The target is a TfoX N-terminal domain-containing protein from Acidobacteriota, and the sequence shown may cover just one domain of it. Its binding site combines strands, which carry aromatic and basic side chains, with the neighbouring loops.

Target sequence: MKQKRSSPPKLPATSEQMKAWSAALAGEAGGWPQIKTRGFFGFTALYRNDRIFALLPRTRGMETANSLAFKLESAAASVRRRLEKDARIGSTQMQNARWFTFELSSDGDLHDALGWLSMAYEAAGKTTKSS

The binder is a 72-residue minibinder that meets this site with two helices.

Starting design: MKKRKEEIEEIIEELEKDKEGFHELAEIYMELLIKYRNNPEKYRMYQVQLKVAEEEFEHKVKKYMELARRSQ

This is the structural model for those sequences.
């Protein structure tokens, strides 16, 4: 049977509320030293210098419509335990996963989301190579 | 010409940012493929998104190489 053309499957479209949360987070992070932002595949990417450390939903969400992603390279054991205890953080399958998702459900989640972004920002500075 | 050197340096910087972003996005999509390996709809979705990202990055590389060639 011949199939008709169909659109390729797409990541979930982000909500208007998540767009507002992403803008608020990008605004706060934008004041941090050496921050650059860049549109990237339906996300707003946050870089410290040349190191990407976060993807904020702009038109698409990461994993869910209201999920952002952040990178924690070489996280200490105490930080890993915090990641495991936070139910808003998506489970990972790879042992050495460096990227984590955080799903926002309310304005009250912004403070904790910003906290995870701040940790990702600090981690990105530790991997900066000398020029 | 001085402007030519600055243009090449900017092209390299933009390429390096796109390369960094693609590499990290691909890592995220691979984790999601493993996570959703038993969900055919989501698995297909992340396969398509990884392919789209790869193609878009390859297109950007070709564009950057052409711009650099014209700046020499």
């Amino acid at each position: 049977m011949k199939q008709k053309r169909s659109s390729p499957p797409k990541l979930p479209a982000t909500s208007e509320q998540m767009k507002a949360w992403s803008a608020a987070l990008a605004g706060e992070a934008g004041g941090w030293p050496q921050i650059k932002t860049r549109g990237f595949f339906g996300f707003t990417a946050l870089y410290r210098n040349d190191r990407i450390f976060a993807l904020l939903p702009r038109t698409r969400g990461m994993e869910t419509a209201n999920s952002l992603a952040f990178k924690l390279e070489s996280a200490a054991a105490s930080v890993r335990r915090r990641l495991e205890k936070d139910a808003r953080i998506g489970s990972t399958q790879m042992q050495n996963a460096r990227w984590f998702t955080f799903e926002l459900s309310s304005d009250g989640d912004l403070h904790d989301a910003l906290g995870w972004l701040s940790m990702a920002y600090e981690a990105a500075g530790k991997t900066t190579k000398s020029s | 010409m001085k402007k030519r050197k600055e243009e090449i340096e900017e092209i390299i910087e933009e390429l390096e940012k796109d390369k960094e972003g693609f590499h990290e996005l691909a890592e995220i999509y691979m984790e999601l493929l493993i996570k959703y390996r038993n969900n055919p709809e989501k698995y297909r979705m992340y396969q398509v998104q990884l392919k789209v990202a790869e193609e878009e990055f390859e297109h950007k590389v070709k564009k950057y190489m052409e711009l650099a060639r014209r700046s020499q």

All structures and effects on binding described here come from computer prediction, not from experiments. Each variant is made from the working design, the best so far, and compared with it.

## Methionine at 35

Q: What happens with K35M, in the binder's first helix?

A: The variant ranks worse. Lys35 forms a salt bridge with target Glu63 and hydrogen bonds with target Ser91. Methionine can only rest against target Ser91 and Met94, and the pose shifts. The lost polar links probably help hold the helix in place.

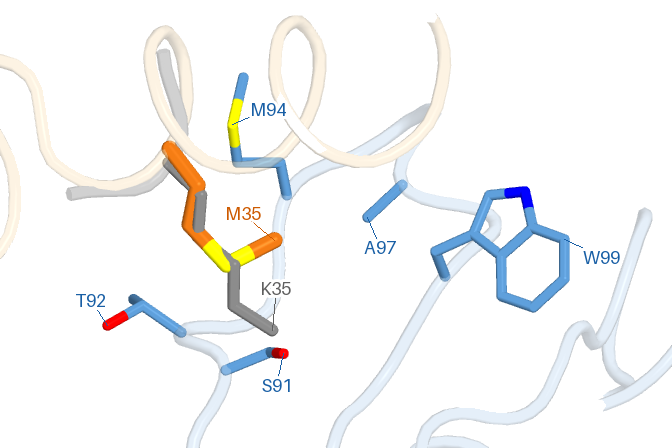
K35M near target Ser91 and Met94, with the old binder laid onto the new pose, the old side chain gray, the new one orange and target residues blue. Dashes in these pictures mark polar contacts in a single prediction; some don't hold up in repeat predictions, and the text doesn't count them.

## Phenylalanine at 25

Q: How does L25F, in the middle of that helix, compare?

A: It scores level with the working design, so leucine stays. Leu25 lies against target Phe40 and Phe41, and phenylalanine also reaches Phe43 and Met62. This greasy patch seems to have room for a ring, although contacts elsewhere are both gained and lost.

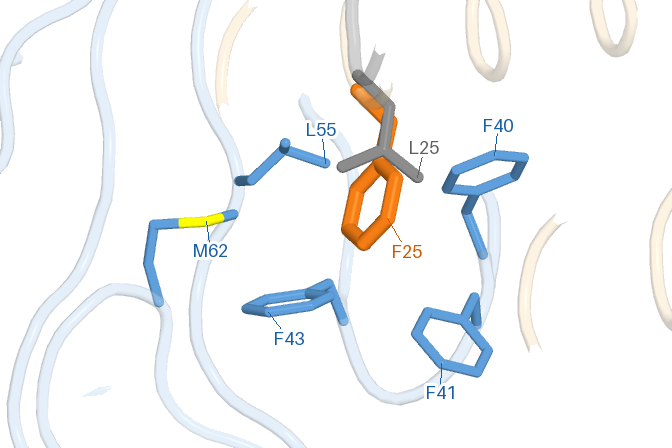
L25F with target Phe40, Phe41, Phe43 and Met62.

## Lysine at 28

Q: One turn further along, what does I28K do?

A: Predicted binding is far weaker. Ile28 nestles against target Met62 and Trp99, whereas the variant cannot be placed with confidence, so its contacts are unknown. A likely cause is the cost of burying a charge among nonpolar side chains.

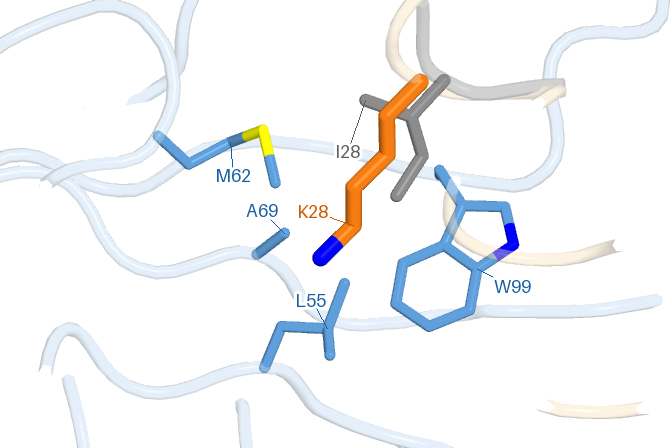
I28K laid onto the earlier design's pose, with target Leu55, Met62, Ala69 and Trp99.

## Alanine at 25

Q: How does the smaller side chain of L25A fare?

A: It scores below the working design. Alanine still touches target Phe40 but loses Phe41, and binder Lys17 lets go of target Arg38 and Tyr47. Since phenylalanine is tolerated, this position appears to need at least the nonpolar bulk of leucine.

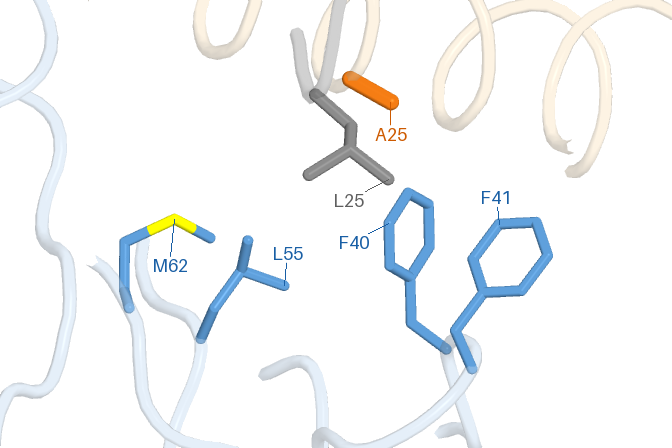
L25A with target Phe40 and Phe41.

## Serine at 32

Q: What follows from L32S, in the first helix?

A: The variant is predicted to bind worse. Leu32 leans on target Glu63, while serine makes no lasting contact. Binder Ile28 also loses target Met62, and binder Leu25 loses target Phe40, suggesting that leucine helps seat the neighbouring nonpolar residues.

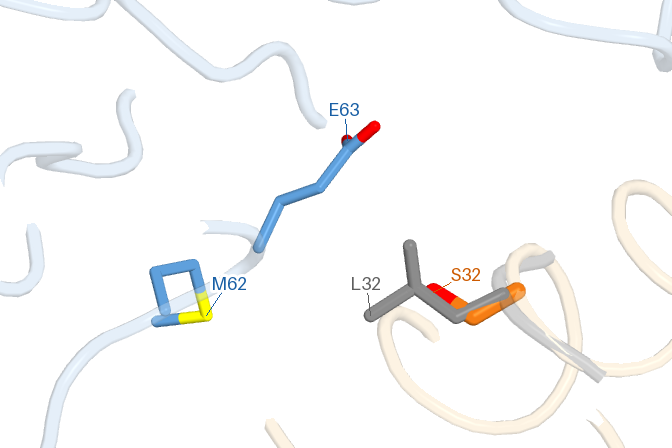
L32S with target Met62 and Glu63.

## Tyrosine at 28

Q: Where does the aromatic replacement I28Y rank?

A: It ranks worse. Tyrosine keeps isoleucine's contacts with target Met62 and Trp99 and adds Thr101, but binder Glu31 loses its hold on target Thr92 and Gln93. Together with the lysine result, this suggests a spot suited to a compact, nonpolar side chain.

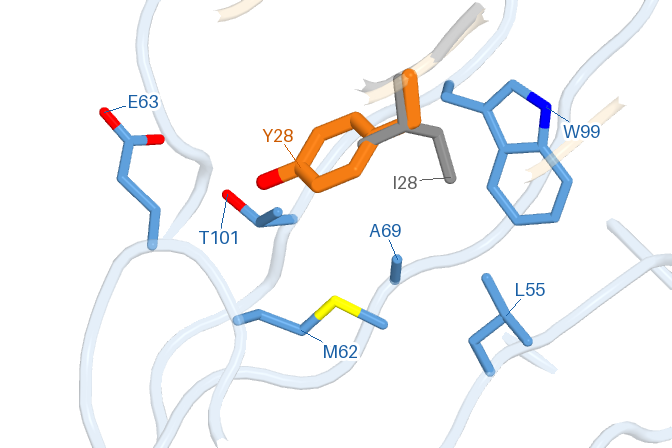
I28Y with target Met62, Trp99 and Thr101.

## Glutamate at 17

Q: What does reversing a charge in the first helix, with K17E, do?

A: The score is essentially unchanged, and lysine stays. Both residues touch target Arg38 and make a backbone hydrogen bond with Tyr47. Glutamate adds salt bridges to target Lys36 and Arg38, but sits near the like-charged Asp50, and binder Glu14 loses its own bridge to Arg38. These effects may cancel.

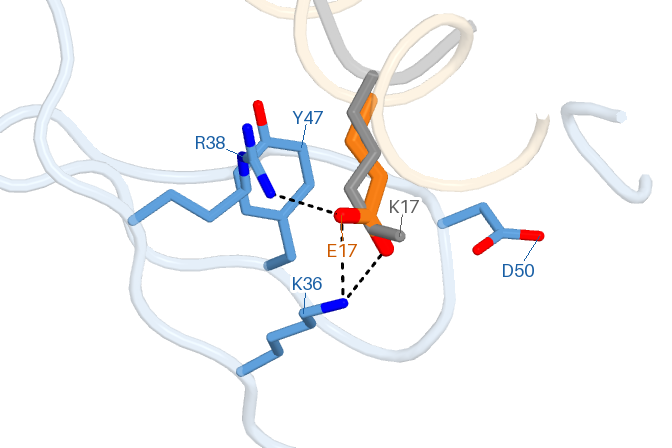
K17E with target Lys36, Arg38, Tyr47 and Asp50.

## Tyrosine at 14

Q: And E14Y, a turn earlier in the helix?

A: This variant is inferior by the score. The salt bridge from Glu14 to target Arg38 gives way to simple contact with the ring, and binder Lys17 loses target Arg38 and Tyr47. The charge pair plausibly steadies this end of the helix.

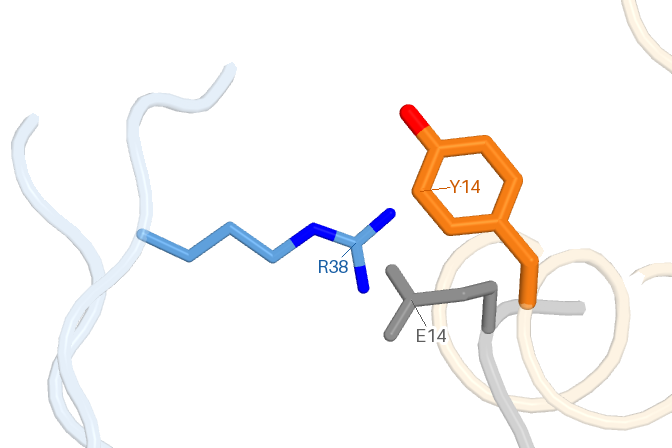
E14Y with target Arg38.

## Methionine at 56

Q: What comes of E56M, in the binder's second helix?

A: Predicted binding is stronger, and the variant becomes the working design. Glutamate and methionine both lie against target Phe41, so the partner is unchanged. The gain probably comes from giving that aromatic ring a nonpolar neighbour in place of a charged group that prefers water.

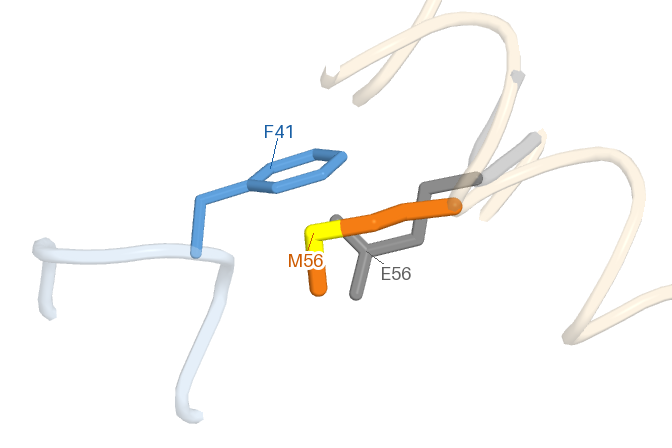
E56M with target Phe41.

## Isoleucine at 56

Q: How does a branched side chain compare there, in M56I?

A: The two rank about equally, so methionine is kept. Isoleucine touches target Phe41 just as methionine does. Nonpolar character seems to count for more here than exact shape.

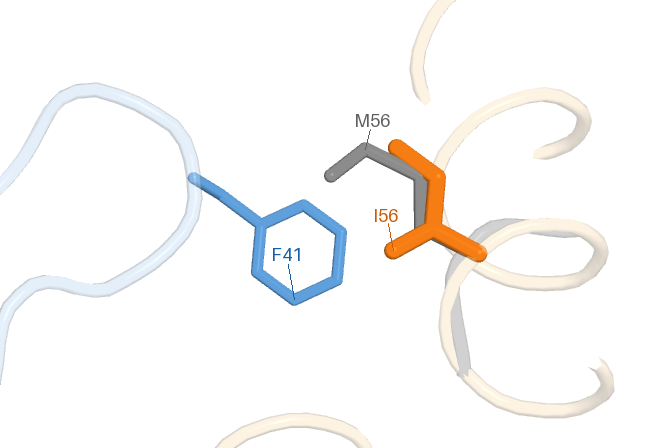
M56I with target Phe41.

## Serine at 32, with Met56

Q: What does L32S do now that the working design carries Met56?

A: It scores far below the working design. Serine again fails to keep leucine's contact with target Glu63, and distant binder Glu20 loses its links to target Tyr47 and Ile52. Shortening this side chain apparently unsettles much of the helix, though the contacts do not establish why the penalty is larger this time.

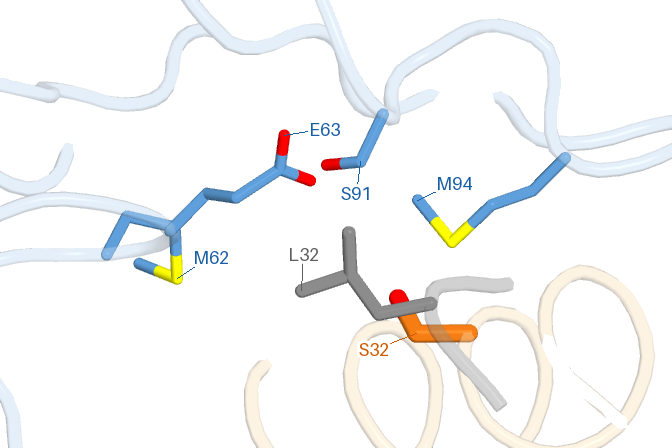
L32S with target Met62, Glu63, Ser91 and Met94.

## Histidine at 35

Q: How does K35H fare in the first helix?

A: It is predicted to bind far worse. Histidine preserves lysine's hydrogen bonds to target Ser91, but trades contact with Gln93 for Thr92 and loses the salt bridge to Glu63. Methionine also lacks that bridge, which points to lysine's reach and positive charge as the valuable features.

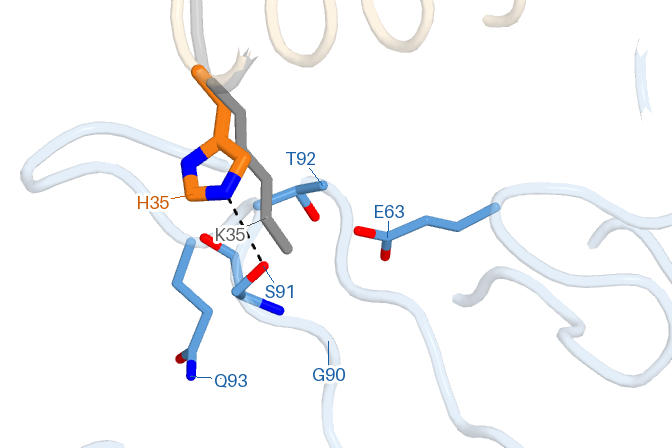
K35H with target Glu63, Ser91, Thr92 and Gln93.

## Tryptophan at 36

Q: Next door, what is the effect of Y36W?

A: The variant ranks worse. Tyr36 both hydrogen bonds to target Glu63 and lies snugly against it, while tryptophan keeps only the hydrogen bond. Binder Lys17 and Glu20 also lose side contact with target Tyr47. The larger ring may fit less well beside this loop.

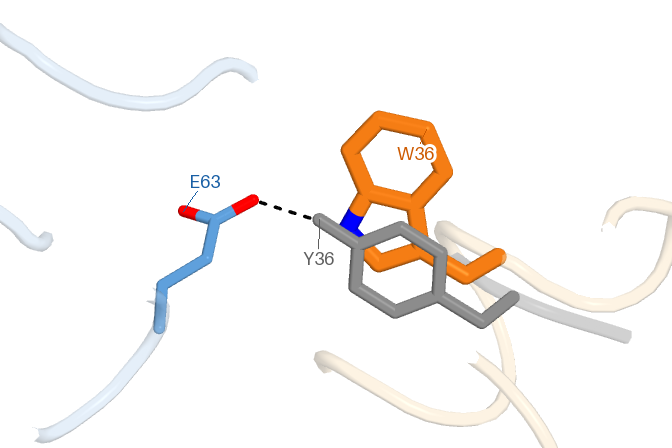
Y36W with target Glu63.

## Isoleucine at 20

Q: What happens with E20I, in the first helix?

A: Predicted binding is weaker. In the working design, Glu20 lies along target Tyr47, Arg51 and Ile52, forming a salt bridge with Arg51 and a hydrogen bond to the Ile52 backbone. Isoleucine can make neither bond and only grazes target Asp50 and Ile52, which probably explains the drop.

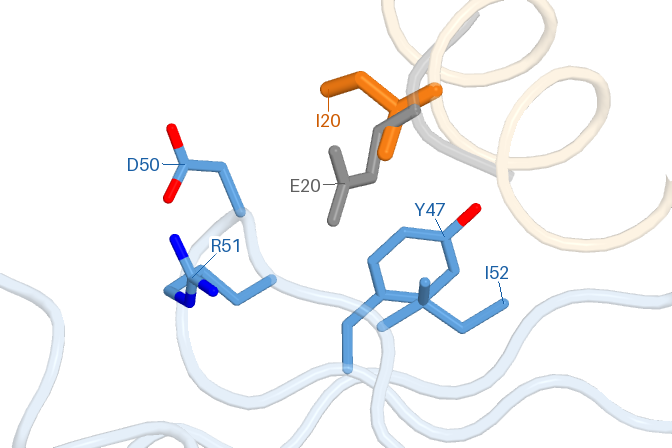
E20I with target Tyr47, Asp50, Arg51 and Ile52.

## Tryptophan at 20

Q: How does a much larger side chain do there, in E20W?

A: It is inferior by the score. Tryptophan finds no consistent partner, so glutamate's links to target Tyr47, Arg51 and Ile52 all disappear. Both replacements suggest that this strand calls for a charged hydrogen-bond acceptor, for which nonpolar bulk is a poor substitute.

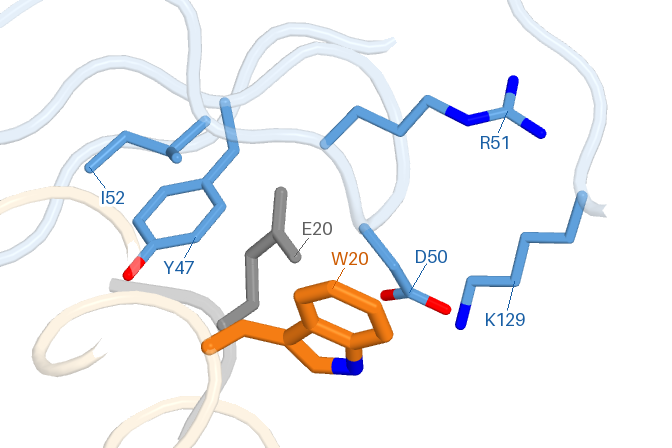
E20W with target Tyr47, Arg51 and Ile52.

## Asparagine at 24

Q: What does E24N do, a turn further along?

A: The variant scores above the working design and takes its place. Glu24 forms salt bridges with target Lys71 and Arg98. Asparagine gives these up but hydrogen bonds to Lys71, keeps the hydrogen bond to Trp99, and still touches Ile52 and Trp99. The contacts alone do not explain the gain, though a neutral amide may be easier to bury beside those hydrophobic residues.

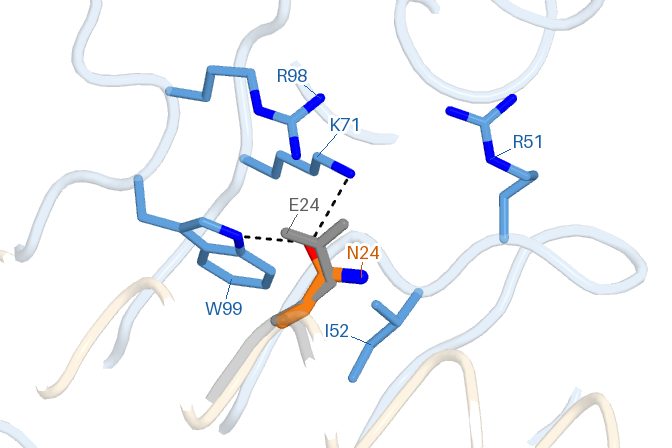
E24N with target Ile52, Lys71, Arg98 and Trp99.

## Tyrosine at 18

Q: How does D18Y, in the first helix, compare?

A: Predicted binding is about the same, so aspartate stays. Asp18 forms a salt bridge with target Arg38, whereas tyrosine rests against target Phe40 and Phe41. The new aromatic contact seems to repay the lost charge pair without exceeding it.

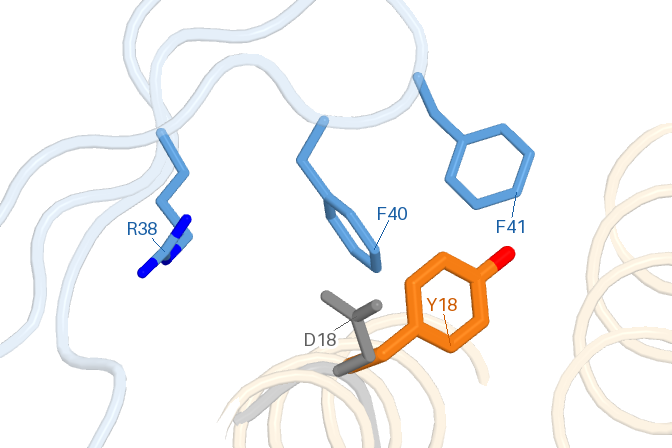
D18Y with target Arg38, Phe40 and Phe41.

## What the target wants

The best design overall carries E24N/E56M. It ranks far better than the starting design, and its interface is predicted with confidence.

Final design: MKKRKEEIEEIIEELEKDKEGFHNLAEIYMELLIKYRNNPEKYRMYQVQLKVAEEMFEHKVKKYMELARRSQ

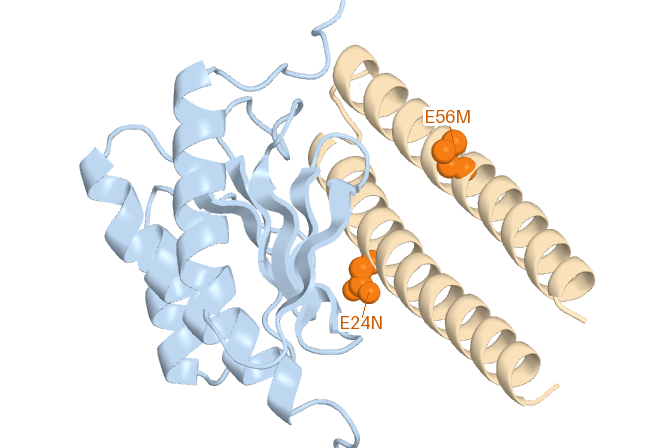
The whole final complex, with the target pale blue, the binder pale orange and side chains that differ from the start as orange spheres.

The predictions favor a nonpolar centre. Binder position 25 needs leucine or phenylalanine against target Phe40 and Phe41, position 28 suits isoleucine against target Met62 and Trp99, and position 56 suits methionine or isoleucine beside target Phe41. Next to this centre, neutral Asn24 is preferred to glutamate for meeting target Lys71 and Trp99.

On either side, they favor specific partners for the target's charges. At one end, binder Glu14 pairs with target Arg38, and binder Glu20 with target Arg51 and the Ile52 backbone. At the other, binder Leu32, Lys35 and Tyr36 gather around target Glu63, with Lys35 also bonding to target Ser91. Binder positions 17 and 18 are more forgiving, accepting glutamate and tyrosine respectively.

The changes to avoid, by these predictions, are shrinking binder Leu25 or Leu32, putting a charge or a large ring at 28, enlarging Tyr36, and removing the charge at 14, 20 or 35. Extra contacts alone do not earn a better score, and what seems to matter is how well each side chain matches the surface it faces.